Biochemist: The target is a GFA family protein from Gammaproteobacteria: MESQHAQGRCLCGAVRFTLRGALPAIYQCHCSECRKITGSAHNASCIVPTDGFTWVQGEDSVTSYVHDSGYRSHFCSRCGSPAPNLMRNGQYFWVPAGALDDTGGMKVKAHLCVSSRASWEATAADGRQFDDVPPFDELISILGDSR

The starting nanobody, numbered sequentially, is: EVQLLESGGGLVQAGDSLRLSCAASGRTFLIEAMGWFRQAPGKEREFVAAIGVQRSSAYYADSVKGRFTISRDNAKNTVYLQMNSLKPEDTAIYYCAAGRYWSARLVRRADEYDYWGQGTQVTVSS

Here is the predicted structure of the unmutated complex.
């Protein structure tokens, strides 16, 4: 097998990116802001090292918005699909798991904010469970380095 | 909320340079975009330049491209406009603006910015 990588895109294809290295692990955040932003029960996410992330096209097609709470959303300006963004320290990219085309081998390793979980959600028991958001270094350790 | 304070305006001769500064204070975490607009007497406010807080991309009006440079200092929550090779037609009140959106399509539109400074006068004599 050549170098491992995954490809991702927004629904309309204007935004495209690749991840290099091992398949990323997934976490799901069940907080109310993540539910509102996604229109779903959680925000399923990957965190990858910056040197393993490449924009193929459409970085300028991504709109960014900061909400009153400080929560930031990033999405394709054409179709509204969630899009990747740099984490504050510049060392990582946040990647919406649903944007990835290849889902084989990916596992959910953490659930955040389970105390805020939607009452209608049925969840798998796999992965670590947190009532709130753990420290970033702890989350990264659980997810592993996907380089 | 967010307050913006411009400085650096003044009277200069054609060909001179000026550097405008805009310091943001208050709830600065609400900013994704910062930019400069200008308004000459009897004219509508027009876009000059903009830069994203989390991205390095900058956009310029065609009339200033190559002469003006926008930059930011995130540690000071400050954006700068370096204006070189000034012309009399650059005479205007220059306004700093900040917004909660960063979008390449919309960054040139004044109505997409949420916070505005009081303006600083730039006058370029021939």
């Amino acid at each position: 097998m050549e170098s491992q990588h995954a490809q991702g895109r927004c629904l309309c294809g204007a935004v495209r990116f690749t991840l290099r290295g091992a398949l990323p692990a997934i976490y799901q955040c069940h907080c109310s802001e993540c539910r509102k932003i996604t229109g779903s029960a959680h925000n399923a996410s990957c965190i990858v090292p910056t040197d393993g992330f490449t924009w193929v096209q459409g970085e300028d097609s991504v709109t960014s918005y900061v909400h009153d709470s400080g929560y930031r959303s990033h999405f394709c300006s054409r179709c509204g699909s969630p899009a990747p963004n740099l984490m504050r320290n510049g060392q990582y990219f946040w990647v919406p798991a649903g944007a990835l085309d290849d889902t084989g081998g990916m596992k959910v390793k953490a659930h955040l904010c389970v105390s805020s979980r939607a009452s209608w959600e049925a969840t798998a028991a796999d992965g670590r469970q947190f009532d709130d958001v753990p420290p970033f270094d702890e989350l990264i350790s659980i997810l592993g380095d996907s380089r | 909320e967010v307050q913006l304070l411009e400085s650096g305006g003044g009277l200069v001769q054609a060909g001179d340079s000026l550097r405008l500064s805009c310091a943001a204070s208050g709830r600065t975490f609400l900013i994704e975009a910062m930019g400069w607009f200008r308004q000459a007497p009897g004219k509508e406010r027009e876009f000059v330049a903009a830069i994203g807080v989390q991205r390095s991309s900058a956009y310029y009006a065609d009339s200033v491209k190559g002469r003006f440079t926008i930059s930011r200092d995130n540690a000071k929550n400050t954006v700068y406009l370096q204006m070189n090779s000034l012309k009399p037609e650059d005479t205007a009140i220059y306004y700093c603006a900040a917004g909660r959106y960063w979008s390449a399509r919309l960054v040139r539109r004044a109505d997409e910015y949420d916070y505005w400074g009081q303006g600083t006068q730039v006058t370029v004599s021939s």

Structural biologist: All structures and binding effects here are computed and would need experimental confirmation.

Biochemist: In CDR3, R100 hydrogen-bonds to target Y65 and V66 and forms a salt bridge with D68, while Y101 rests against Y65. I claim that R100->I with Y101->S leaves binding about equal. True or false?

Structural biologist: False; predicted binding is far worse, with no reliable pose. Losing arginine's polar contacts may be responsible, but the two mutations can't be separated.

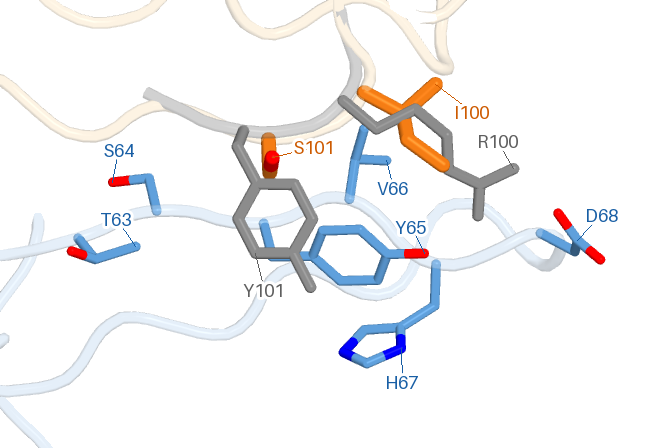
R100->I and Y101->S overlaid on the earlier pose near target Y65, V66 and D68, with old side chains gray, new ones orange and target residues blue. Here and below, any dashes link polar atoms that lie close in one sampled model; some don't hold up in repeat predictions, and the text doesn't count them.

Biochemist: S103, also in CDR3, lies against target T63. After S103->F, how well does the nanobody bind?

Structural biologist: Probably far less well. The mutant finds no convincing placement, perhaps because a ring cannot fit where serine sits.

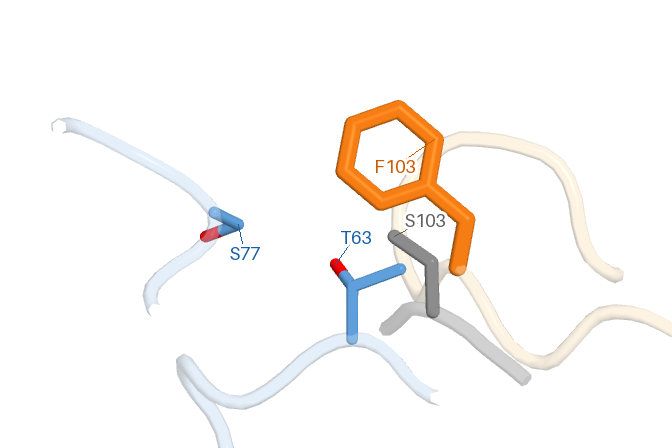
S103->F beside target T63 and S77.

Biochemist: V53 in CDR2 has no stable target contact. Does V53->W tighten or loosen binding?

Structural biologist: It tightens it in the prediction, so this becomes the template. W53 makes no stable contact either, so the effect may be indirect. Elsewhere, the salt bridge to target D68 passes from binder R100 to R27, and binder F29 and R55 gain hydrogen bonds to R88 and E59, respectively.

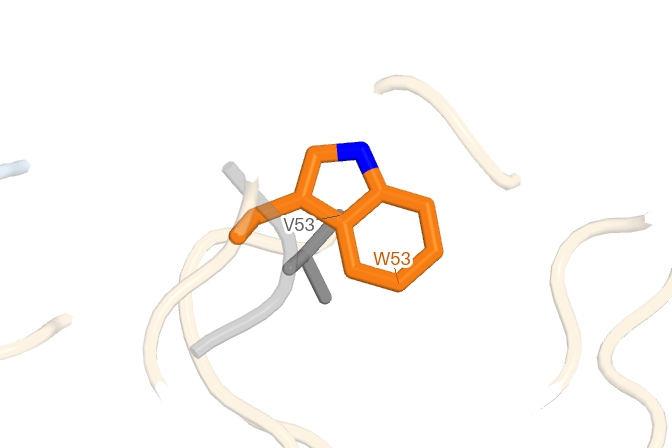
V53->W, with no target residue near enough to draw.

Biochemist: W102 in CDR3 pairs backbones with target S64. Does W102->T reduce affinity?

Structural biologist: Yes, predicted affinity falls sharply. The backbone bond survives, so it doesn't explain the loss. CDR1 contacts shift, suggesting that tryptophan helps position the loops.

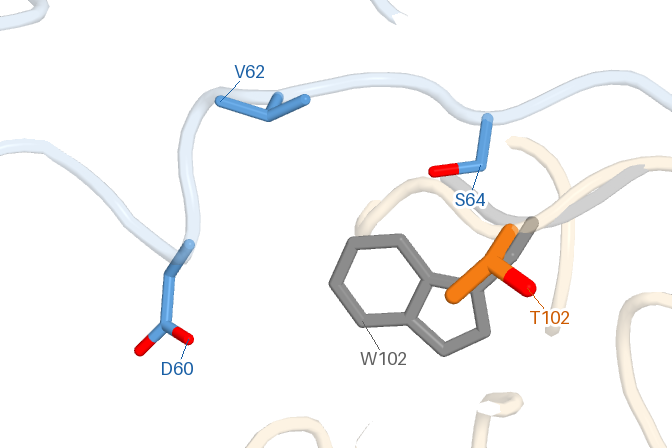
W102->T near target D60, V62 and S64.

Biochemist: L30 in CDR1 leans on target D68. Suppose I say L30->Y binds about as well as the template?

Structural biologist: False; it is predicted to bind worse. Tyrosine spreads over target V66, D68, S69 and G70 and hydrogen-bonds to the D68 backbone, but binder R27 loses its hold on D68. The larger ring may displace a useful neighbor.

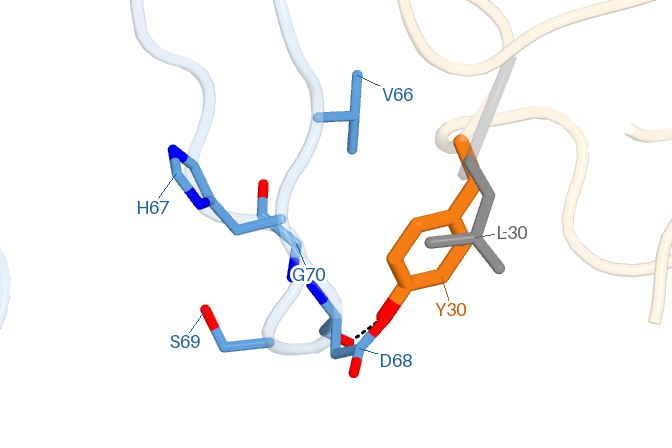
L30->Y against target V66, D68, S69 and G70.

Biochemist: R55 in CDR2 hydrogen-bonds to target S64 and the backbones of E59 and V62. How is binding after R55->N?

Structural biologist: Probably much weaker. Asparagine only grazes E59, apparently giving up arginine's bonds without forming its own.

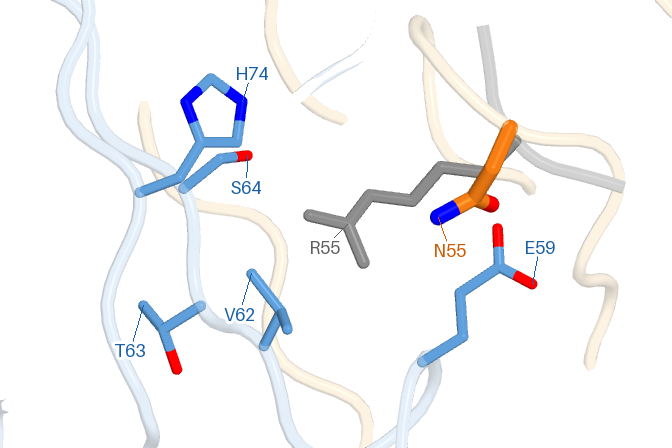
R55->N near target E59, V62 and S64.

Biochemist: Q54 in CDR2 just brushes target R72, L86, M87 and R88. Is binding tighter or looser with Q54->Y?

Structural biologist: Tighter, by the look of the model, and this is the new template. Tyrosine settles against R72 and R88, whose long, flat-ended side chains plausibly suit an aromatic ring.

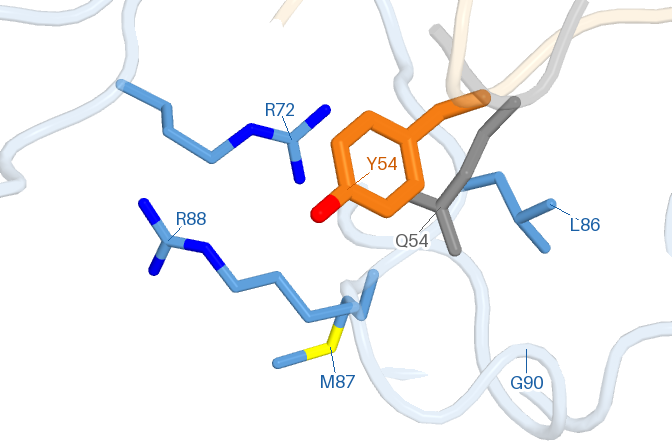
Q54->Y near target R72, L86, M87 and R88.

Biochemist: With Y54 against those target arginines, does Y54->W reduce affinity?

Structural biologist: Yes, the computed affinity drops. Tryptophan touches the same arginines, so the contacts give no clear reason. Tyrosine's size or hydroxyl may fit better.

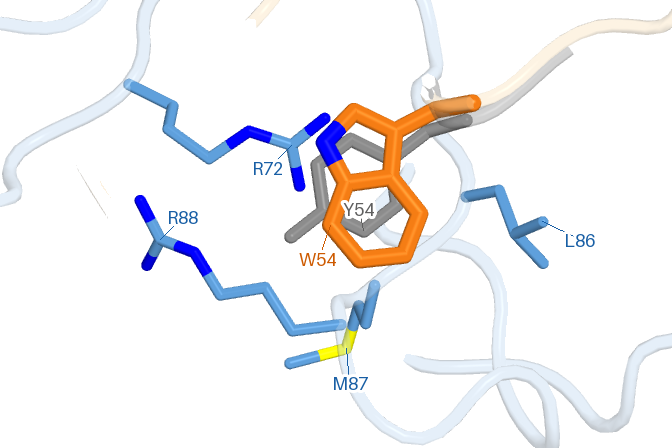
Y54->W beside target R72 and R88.

Biochemist: S57 in CDR2 hydrogen-bonds to target D60, and Y101 lies on target T63 and Y65. True or false: S57->R with Y101->T binds about like the template?

Structural biologist: False; it is predicted to bind better, and both mutations enter the template. R57 forms a salt bridge with D60, while T101 only skims T63, S64 and Y65. The charge pairing is an attractive explanation, but neither mutation is isolated.

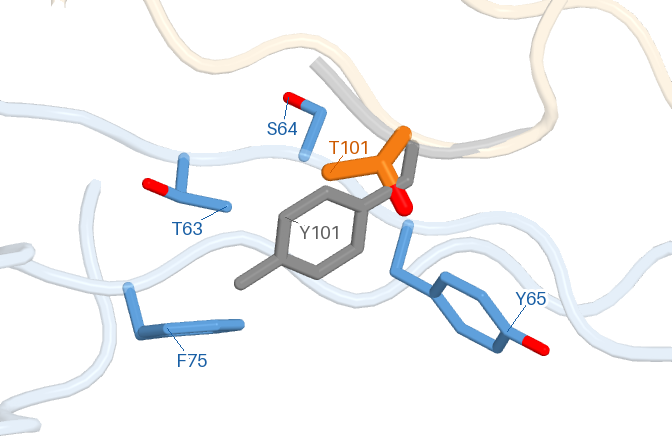
Y101->T near target T63, S64 and Y65.

Biochemist: R55 now hydrogen-bonds to target S64 and the V62 backbone. How well does R55->S bind?

Structural biologist: Probably about as well as before, so the template stays. Serine hydrogen-bonds to target E59, binder R57 also reaches E59, and binder S103 bonds to T63. These may compensate, so arginine seems dispensable here.

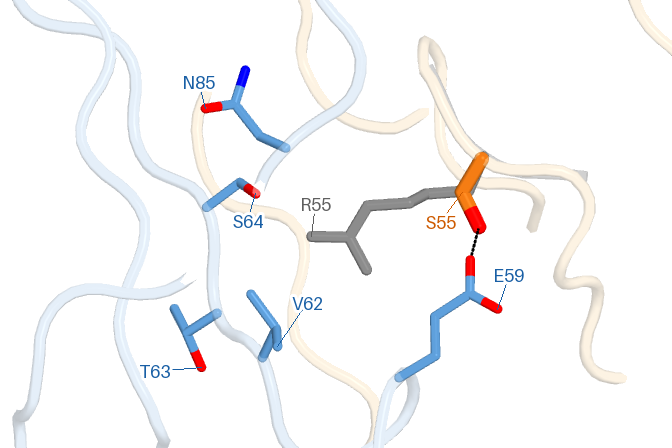
R55->S near target E59, V62 and S64.

Biochemist: Take R55->N, at that same bonding position, with T101->Y, where threonine skims target T63 to Y65. Tightened or loosened?

Structural biologist: Greatly loosened, according to the prediction. Y101 regains target Y65, but N55 again hardly reaches E59. Given its earlier result alone, asparagine is the likelier cause.

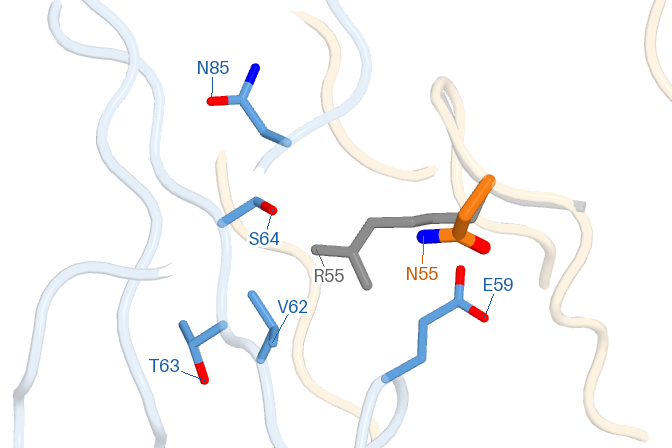
R55->N near target E59, V62 and S64.

Biochemist: In CDR2, R57 has its salt bridge with target D60, and Y59 hydrogen-bonds to the same residue. Does R57->P with Y59->R reduce affinity?

Structural biologist: Yes, it is expected to. R59 takes over the salt bridge, proline scarcely meets D60, and binder A104 loses contact with it. A positive charge nearby seems insufficient, though proline could also distort the loop.

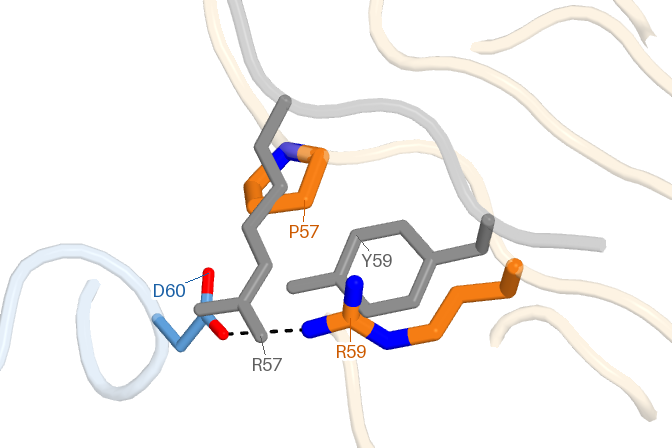
R57->P and Y59->R beside target D60.

Biochemist: L30 now touches target V66 and D68, and A104 in CDR3 touches D60. My claim is that L30->Y with A104->T makes little difference.

Structural biologist: False; modelled binding is far worse. T104 adds a hydrogen bond to the D60 backbone, and Y30 again bonds to the D68 backbone at binder R27's expense. Tyrosine was unfavorable alone, so threonine's share is uncertain.

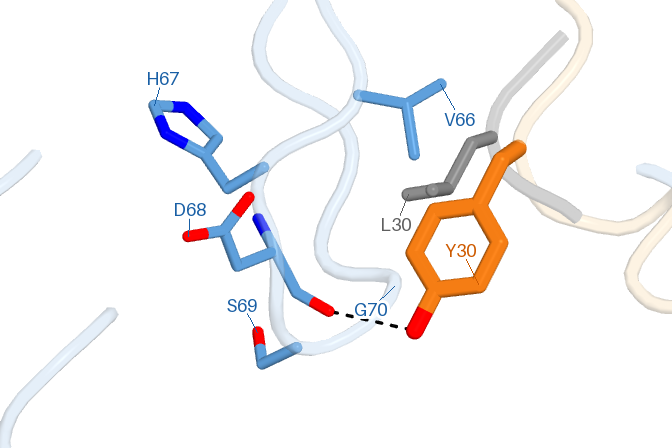
L30->Y near target V66, D68 and G70.

Biochemist: T101 lightly touches target T63, S64 and Y65. What is binding like after T101->I?

Structural biologist: Probably far weaker, and no dependable pose emerges. Both tyrosine and threonine are accommodated here, so size alone is an unlikely reason. A hydroxyl may matter, although the serine-containing double mutant also fared poorly.

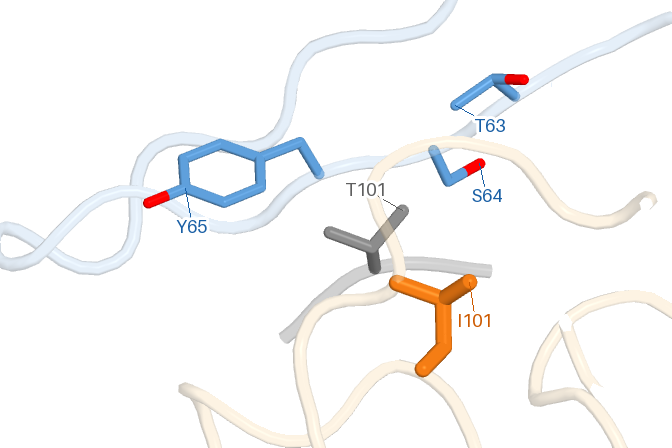
T101->I overlaid on the earlier pose near target T63, S64 and Y65.

Biochemist: Y59 hydrogen-bonds to target D60, and R100 engages target Y65, V66 and D68. Do Y59->F and R100->N together tighten or loosen binding?

Structural biologist: They loosen it, the model suggests. F59 lacks the hydroxyl and only brushes D60, while N100 keeps just the backbone pairing with V66. Either loss could contribute.

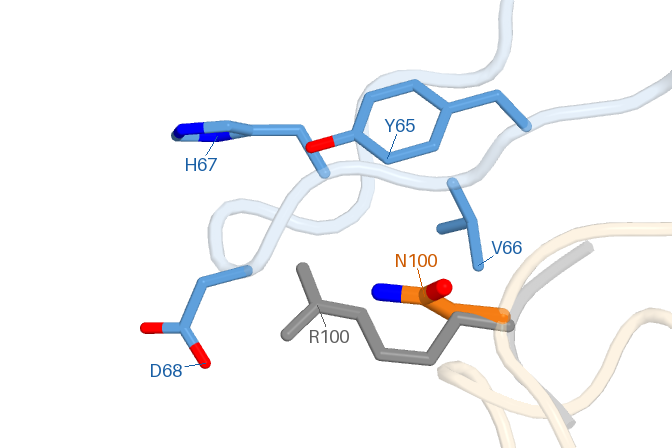
R100->N near target Y65, V66 and D68.

Biochemist: Which design is best overall?

Structural biologist: The template carrying V53->W, Q54->Y, S57->R and Y101->T, which has a confidently modelled interface and is predicted to bind far better than the start: EVQLLESGGGLVQAGDSLRLSCAASGRTFLIEAMGWFRQAPGKEREFVAAIGWYRSRAYYADSVKGRFTISRDNAKNTVYLQMNSLKPEDTAIYYCAAGRTWSARLVRRADEYDYWGQGTQVTVSS

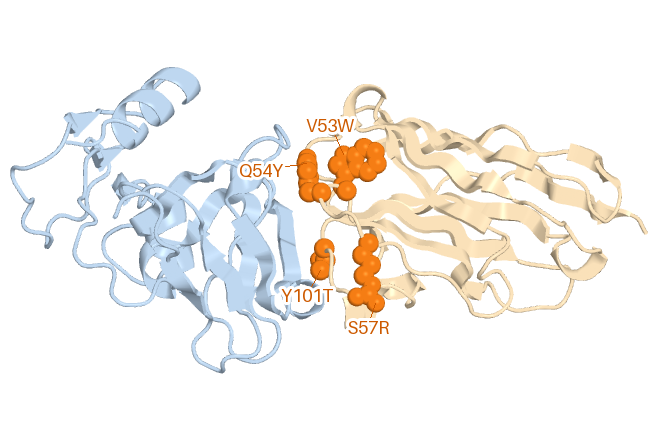
The final complex, with the target pale blue, the nanobody pale orange and the changed side chains as orange spheres.

Biochemist: So what does this target want from a binder?

Structural biologist: The predictions favor backbone pairing with its strand at S64 and V66, through binder W102 and R100, and polar partners for its aspartates: R57 and Y59 for D60, R100 and R27 for D68. Target R72 suits acidic binder E32 and, together with R88, the ring of Y54.

They also favor tryptophan at binder positions 53 and 102, leucine at 30, arginine or serine at 55, threonine or tyrosine at 101, and small residues at 103 and possibly 104. They argue against Y30, W54, N55, I101, T102 and F103, and, from paired mutations only, against giving up R57, Y59 or R100. Extra contacts can still accompany weaker predicted binding, particularly when a neighbor loses its own.